Substitutions in a minibinder against a streptococcal tetratricopeptide repeat protein

The target is a tetratricopeptide repeat protein from Streptococcus, or possibly one domain of it: MKLIEVFELVENHPDLKPYVEKILKKHKKTNCSYLESLNHLAYLLYLYGQKELAKKLLDILLQIPFEGDYNSWTFVESSIVLLAYMEKQTENQVSIYQNLLLSPLDSGEESTRKIRRRVHQRFLNGDTLEQKLAKIEQASTLTSEIEWRLLYLADLLKLQLFSAESTLDEADIQSKIEEQIERLQSFIKEQGMYVLFPFRV

The starting design is an 80-residue minibinder: NQEVIDLLKEVLDILFKADIRGMNNYEEAIELAEEVLEKATDPEVIEYTKEAIRLLKEDPDANVEESIEIVTKALNRAQQ

Computed backbone of the complex, before any changes:
């Protein structure tokens, strides 16, 4: 996806324009940081109540080729689970997003694919969620709460996508998702999320 | 010193991403930590940062959790 398409998506949303301009000013031209920026913008659009724009952005993001590096895949994965959450309608729709998440989008190396599969299987075991939450809480306290809270929301959305395979109760997963959305929406309203989200190059 | 604080937060963010997401950018974390050594004046911040660099150069995957603890001590000290 081209940066111009991001401008066109949010040009008619004047309350989002300062945030988009800040991302684009800080954005560096690497494929990984490009995917990262688009993923975070899609989450922000969704949390801001711009669901149709967020969906359009996620559809565009998933068409971007990448070199199959693990870091880029983590942002593609986070994008797939949000799209699945917004699009859930039937069991056929769920299966499509499950398969999309499990397929490498353009991986060049077997070692990267093995890492992704291992991380995915550890996640589905459910017993790592509490450990991961503890580390995310620590990270959010010490560095940037917004980024680590988006990670936790993405993890919950992934658990919901695979809820038939999880030991966790689906209603409890949904309750936790709603709590994190409300927390993030309150934080965005109070803090101006983009000033808290550094782009490294 | 706010510049030292910002650098230590960046180091921690990289180390947490390595530990939690498997995003192994240890070389960048070491470079930023070495930049802390160039700019820090507090002996405790310097000592903690040197130890974190040593652990990350020795075996970053095995030492990532201990390195997070040590950089956290450096950050807490720098914020006093």
């Amino acid at each position: 996806m081209k940066l111009i398409e991001v401008f066109e998506l949010v040009e008619n949303h004047p309350d989002l324009k300062p945030y988009v301009e800040k991302i684009l000013k800080k954005h560096k031209k690497t494929n990984c940081s490009y995917l990262e920026s688009l993923n975070h913008l899609a989450y922000l659009l969704y949390l801001y109540g711009q669901k149709e724009l967020a969906k359009k952005l996620l559809d565009i993001l998933l068409q971007i080729p990448f070199e199959g590096d693990y870091n880029s895949w983590t942002f593609v994965e986070s994008s797939i689970v949000l799209l699945a959450y917004m699009e859930k309608q039937t069991e056929n729709q769920v299966s499509i997003y499950q398969n999309l998440l499990l397929s490498p989008l353009d991986s060049g190396e077997e070692s990267t694919r093995k890492i992704r599969r291992r991380v995915h299987q550890r996640f589905l075991n459910g017993d790592t969620l509490e450990q991961k939450l503890a580390k995310i809480e620590q990270a959010s306290t010490l560095t940037s709460e917004i980024e680590w809270r988006l990670l936790y929301l993405a993890d919950l959305l992934k658990l919901q996508l695979f809820s038939a395979e999880s030991t966790l109760d689906e209603a409890d997963i949904q309750s936790k998702i709603e709590e994190q959305i409300e927390r993030l929406q309150s934080f965005i309203k109070e803090q101006g999320m983009y000033v808290l989200f550094p782009f490294r190059v | 010193n706010q510049e030292v604080i910002d650098l230590l937060k960046e180091v921690l963010d990289i180390l947490f991403k390595a530990d939690i997401r498997g995003m192994n950018n240890y070389e960048e974390a070491i470079e930023l930590a070495e930049e802390v050594l160039e700019k820090a004046t507090d002996p405790e911040v310097i000592e903690y940062t040197k130890e974190a660099i040593r652990l990350l150069k020795e075996d970053p995957d095995a030492n990532v959790e201990e390195s997070i603890e040590i950089v956290t001590k450096a950050l807490n000290r720098a914020q006093q």

The site is largely helical. The binder's first helix lies across the target's L142, W148 and L151, a nonpolar surface bordered by charged K135, E36 and E147, and the loop after that helix reaches the target's N71 and F75. All structures, and all judgments of whether binding rises, falls or holds, are computed rather than measured. Each variant is made from and compared with the reference, the best design up to that point.

F16L changes a first-helix residue that lies against the target's Q138, A139, L142 and W148. The variant is expected to be a weaker binder. It cannot be placed reliably on the target, but leucine plausibly covers too little of the surface that the ring spans.

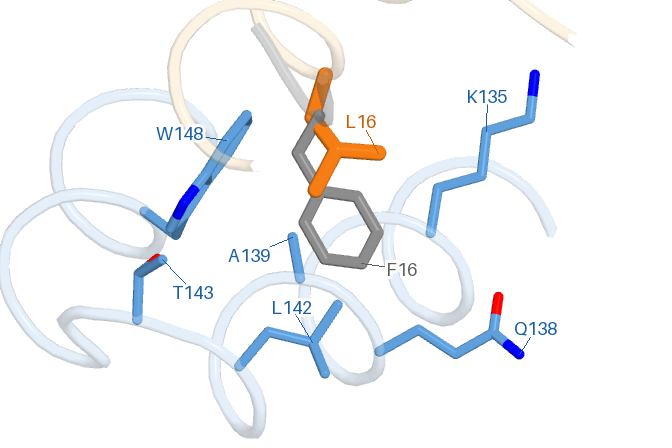
F16L near target Q138, A139, L142 and W148, with the old side chain gray, the new one orange and target residues blue. Only one of the repeated predictions is pictured each time, with dashes for its possible hydrogen bonds; the text goes by what most predictions agree on, which may be fewer bonds.

R21Y replaces an arginine at the end of the first helix that touches the target's L151 and makes a backbone hydrogen bond to its Y70. This is expected to help, and the variant becomes the reference. Tyrosine keeps those contacts, adds the target's R122, F123 and W148, and hydrogen bonds to its D155. A ring with a polar tip probably suits a nonpolar patch with an acid at its edge.

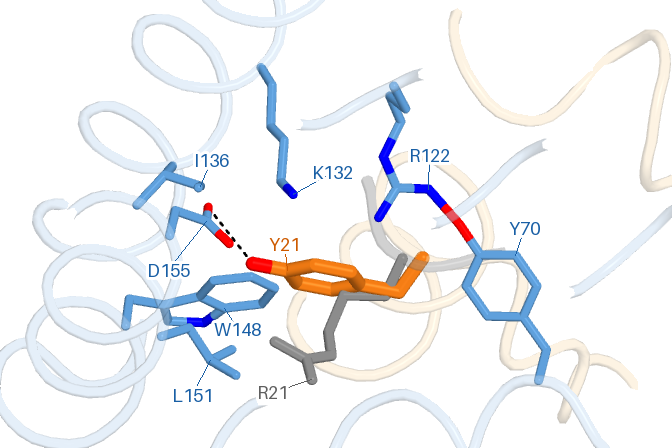
R21Y among target Y70, R122, W148, L151 and D155.

M23H+E27D alters a loop methionine resting on the target's N71, T74 and F75, and a second-helix glutamate with no steady target contact. The result is expected to be a much stronger binder, and both substitutions join R21Y in the reference. Histidine still touches N71 and F75 and adds hydrogen bonds to T74 and the N71 backbone, although the binder's Y21 loses the target's Y70 and R122. The binder's D27 stays out of contact, so the new bonds are the likelier cause, but neither substitution is tested alone.

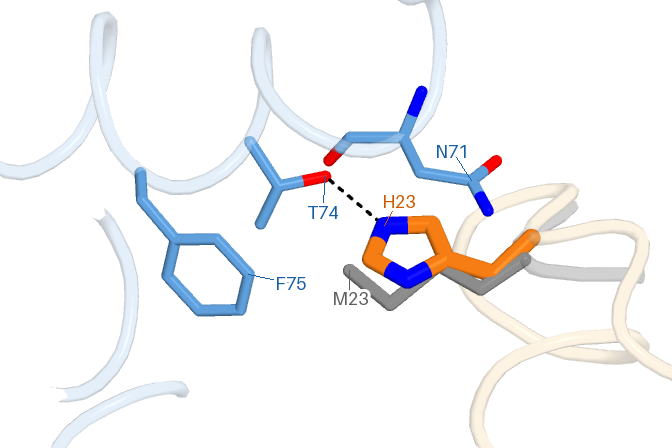
M23H beside target N71, T74 and F75.

K17V+Y21F changes two first-helix residues. The lysine forms salt bridges with the target's E36 and E147 and leans on its W148, while the tyrosine touches target T74, K132, W148 and L151 and bonds to D155. Together the substitutions are expected to hurt badly. No dependable bound structure emerges. Losing the charge, the hydroxyl or both could be responsible.

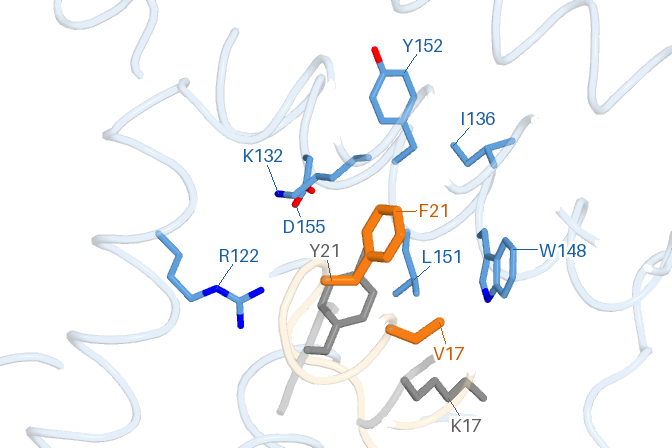
K17V+Y21F, with target residues including W148, L151 and D155.

In L12F+F16D, the original first-helix leucine touches the target's L142 and T143, and the phenylalanine one turn along spans target Q138, A139, L142 and W148. A far weaker binder is expected, and its position on the target is uncertain. Burying aspartate against nonpolar groups is probably costly, though the bulkier residue at 12 may also contribute.

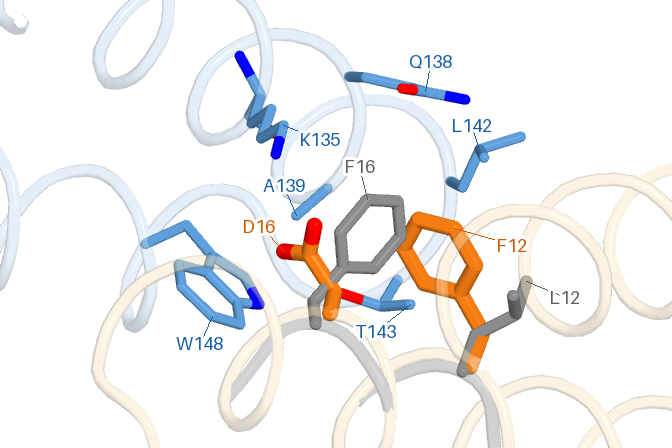
L12F+F16D laid onto the reference pose, near target A139, L142, T143 and W148.

K17E reverses the charge of the lysine that pairs with the target's E36 and E147 and touches its W148. It is expected to hurt. The binder shifts, the glutamate pairs with the target's R200, and the binder's H23 trades its contacts with target N71 and T74 for one with Y70. Repulsion from the two target acids likely drives the move.

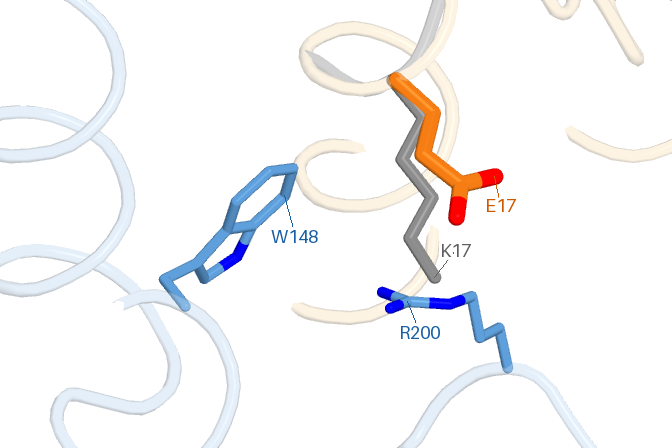
K17E with target W148 and R200, the old binder laid onto the new pose.

Y21H puts a smaller ring in place of the tyrosine that touches the target's T74, K132, W148 and L151 and bonds to its D155. This variant is expected to be a much weaker binder. Histidine retains W148, L151 and the D155 bond and gains a backbone bond to target Y70, but loses T74 and K132. The binder's D19, I20 and H23 also give up contacts. Bonding to D155 seems insufficient without tyrosine's size and reach.

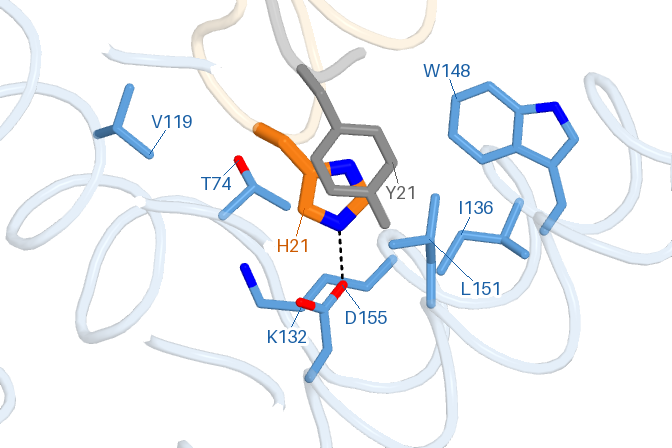
Y21H among target T74, K132, W148, L151 and D155.

N24H changes a loop residue whose backbone hydrogen bonds to the target's N71. Predicted binding is about the same, and the reference keeps asparagine. Histidine only grazes N71, which suggests that neither side chain contributes much directly.

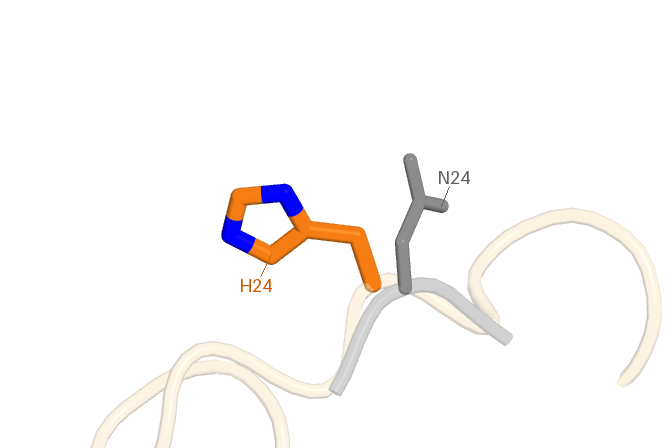
N24H, with no target residue near enough to be drawn.

N24L+I68Y replaces the same asparagine beside the target's N71, along with a fourth-helix isoleucine that brushes the target's Q138. The pair is expected to hurt severely. With no trustworthy placement, contacts cannot explain why. Leucine might disturb the loop, or tyrosine might crowd its surroundings.

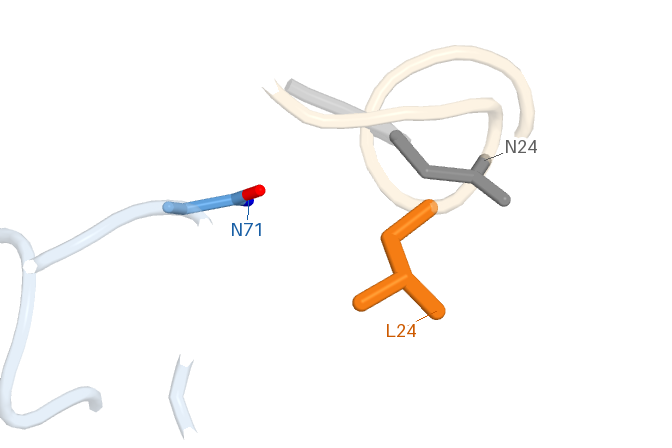
N24L near target N71, with the variant laid onto the reference pose.

L12F, now alone, enlarges the leucine that sits against the target's L142 and T143. The expectation is a much weaker binder, again without a reliable bound structure. Since both residues are nonpolar, shape is the likely problem: a rigid ring may not fit where leucine does. The earlier L12F+F16D result therefore cannot be assigned to aspartate alone.

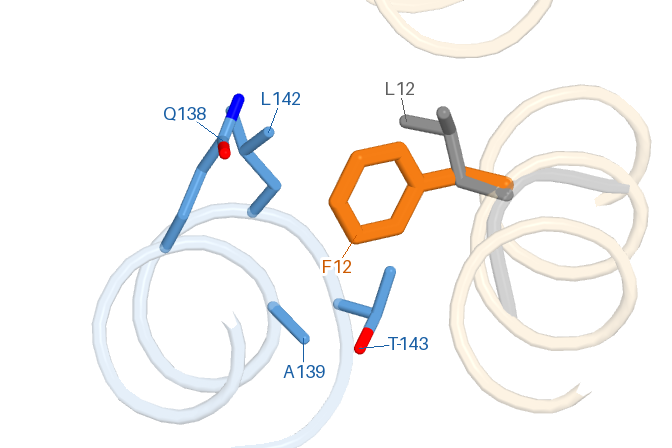
L12F laid onto the reference pose, beside target Q138, A139, L142 and T143.

L7Q+K17V changes a first-helix leucine in marginal contact with the target's R200, and the lysine that meets target E36, E147 and W148. These substitutions are expected to hurt greatly. Glutamine has no lasting target contact, and valine keeps W148 but cannot form salt bridges. The binder's Y21 also loses target W148, and its H23 loses target F75 and the N71 backbone bond while gaining Y70. The missing positive charge fits the other variants at 17, although L7Q may share the blame.

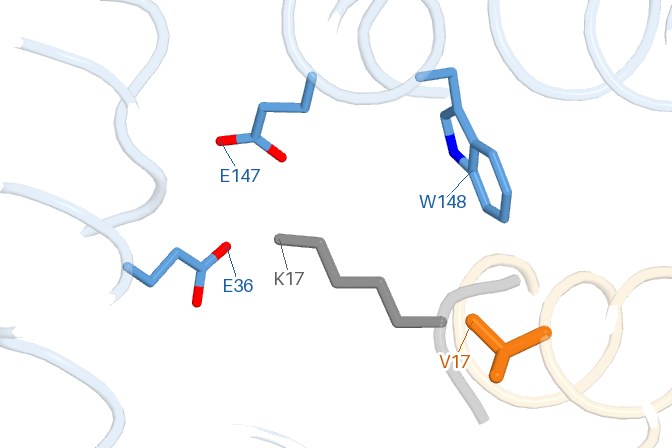
K17V facing target E36, E147 and W148.

G22W adds a large side chain to a loop glycine that skims the target's Y70 and N71. The variant is expected to be a weaker binder. Tryptophan does rest against target Y70 and V119, so the contacts do not explain the loss. The loop may need a backbone shape that glycine adopts more easily.

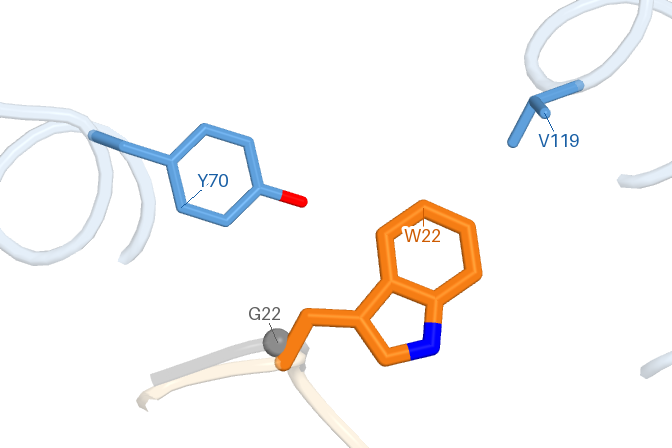
G22W beside target Y70 and V119.

L12G removes the side chain that meets the target's L142 and T143. It is expected to hurt a great deal. Glycine hardly reaches L142, and although the binder's Y21 gains a backbone bond to target Y70, its D19, I20 and H23 all lose contacts. A gap or a less stable helix could account for this. Taken with L12F, it suggests that the position needs about leucine's size.

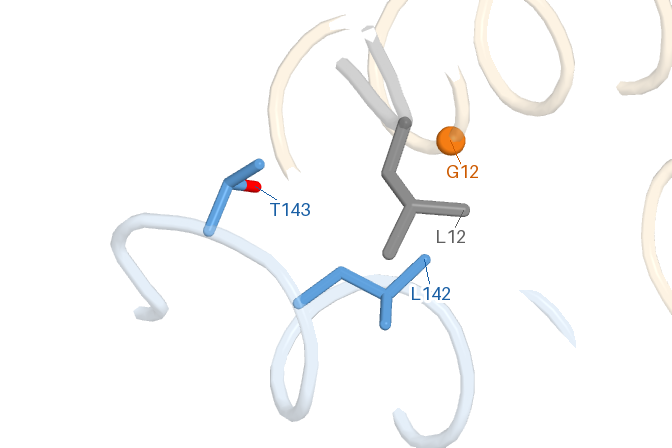
L12G next to target L142 and T143.

E28S changes a second-helix glutamate that has no persistent contact with the target. It is expected to make little difference and is not carried forward. Serine makes no steady contact either, as fits a position outside the interface.

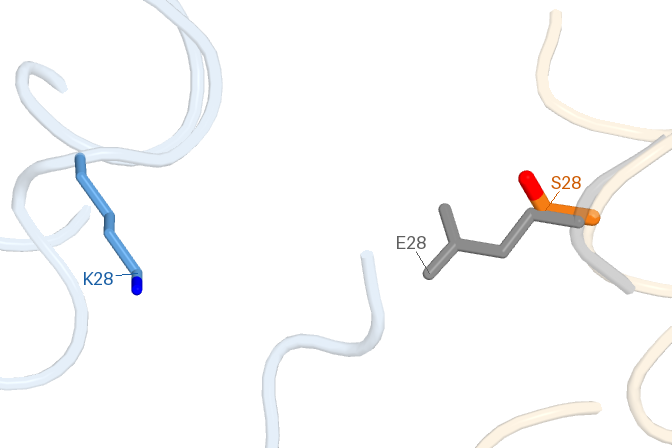
E28S on the binder, shown with the target's K28.

L12F+F16L swaps the two binder residues that share the target's L142, the first also touching target T143 and the second Q138, A139 and W148. The swap is expected to give a far weaker binder, and no convincing placement is found. Composition is unchanged, so the location of each shape appears to matter, in agreement with both single substitutions.

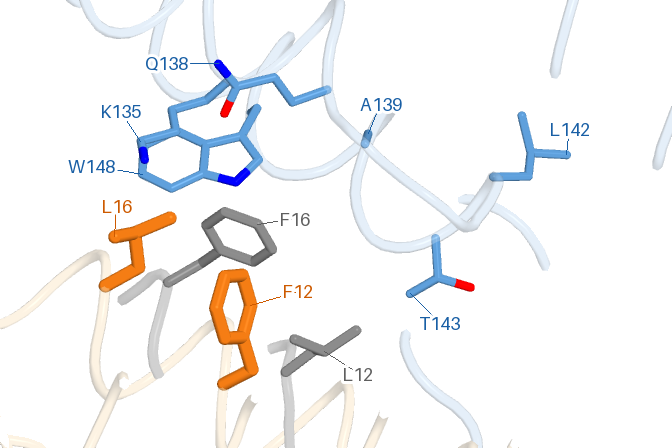
L12F+F16L near target Q138, A139, L142, T143 and W148.

Y21H+L32F alters the tyrosine set among the target's T74, K132, W148, L151 and D155, and a second-helix leucine that just reaches target R200. This combination is expected to be a much weaker binder. Histidine holds W148, L151 and D155, while phenylalanine makes no steady contact. The binder shifts: its D19 gains a backbone bond to target R122 but no longer rests on K135, and its I20 leaves target K132. Y21H alone does similar predicted harm, so the effect of L32F is unclear.

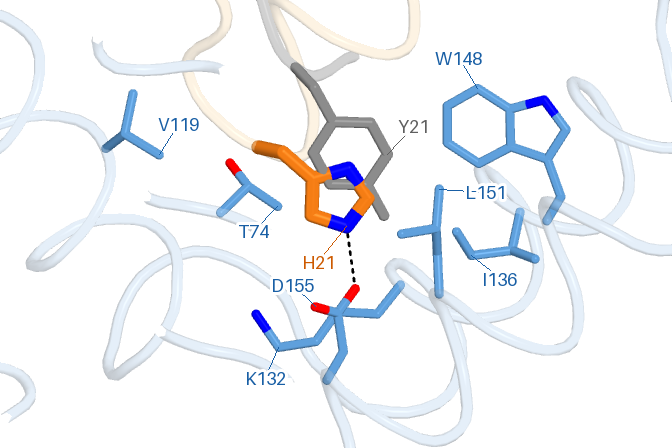
Y21H in the double variant, with target K132, W148, L151 and D155.

K9T shortens a first-helix lysine that lies against the target's T143. The substitution is expected to hurt. Threonine touches the same residue, so the contacts offer no clear reason, though its branched side chain is generally less favorable in a helix.

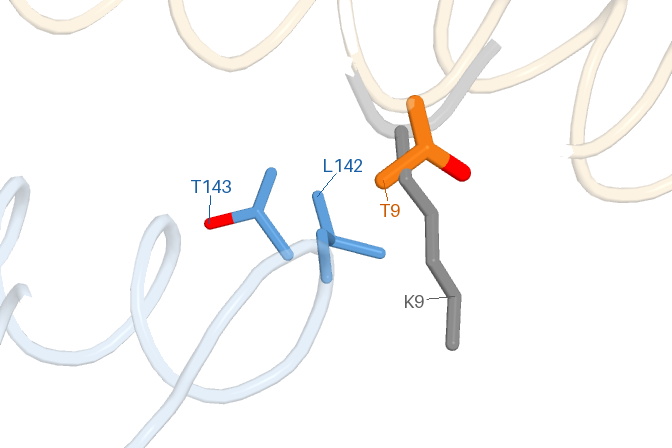
K9T near target L142 and T143.

H23N replaces the histidine that touches the target's N71 and F75 and hydrogen bonds to T74 and the N71 backbone. A weaker binder is expected. Asparagine preserves both bonds but loses the ring's close fit against N71 and F75, even as the binder's N25 settles against target N71. Histidine probably does well here because it combines nonpolar contact like methionine's with hydrogen bonds like asparagine's.

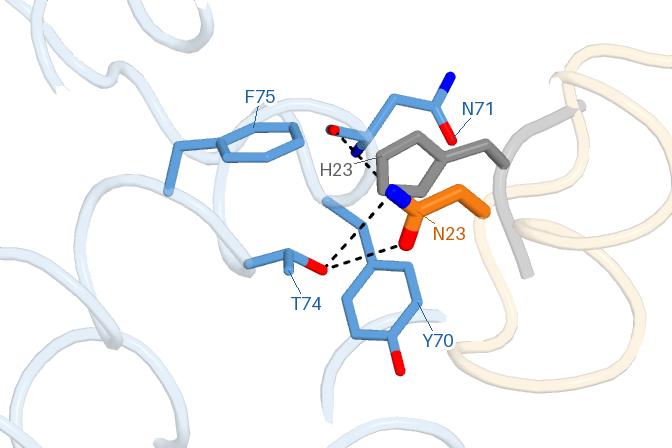
H23N among target Y70, N71, T74 and F75.

The best design overall is R21Y+M23H+E27D, which has a confidently predicted interface and is expected to be a much stronger binder than the start: NQEVIDLLKEVLDILFKADIYGHNNYDEAIELAEEVLEKATDPEVIEYTKEAIRLLKEDPDANVEESIEIVTKALNRAQQ

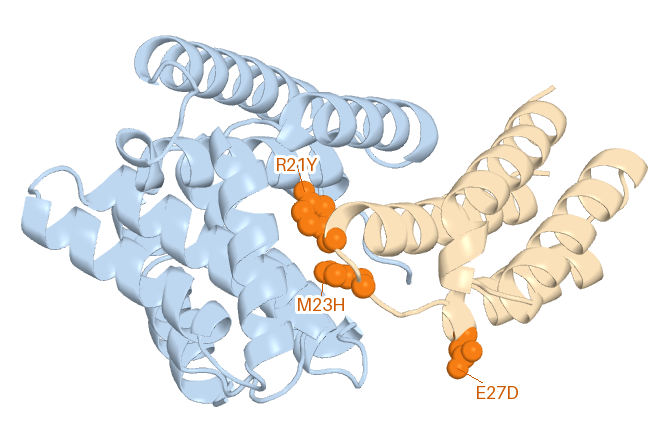
The whole final complex, with the target pale blue, the binder pale orange and side chains that differ from the start as orange spheres.

The predictions favor a binder whose first helix closely fits the target's nonpolar surface from L142 to W148 and L151. That means leucine at binder position 12, phenylalanine at 16, and tyrosine at 21, where the ring covers nonpolar groups and the hydroxyl can reach the target's D155. They also favor a positive side chain at 17, facing target E36 and E147, and lysine over threonine at 9. In the binder's loop, they prefer glycine over tryptophan at 22, and at 23 a histidine that both lies against and hydrogen bonds to the target patch of N71, T74 and F75.

The binder's I20 adds nonpolar contact, its D13 bonds to target W148, its D19 and E65 pair with target K135, and its E10 and E35 pair with target R200, but none of these is varied, so their importance is untested. N24H and E28S appear tolerated. The predictions argue against an aromatic ring or glycine at 12, smaller side chains at 16, 21 or 23, removing or reversing the charge at 17, and the combination N24L+I68Y.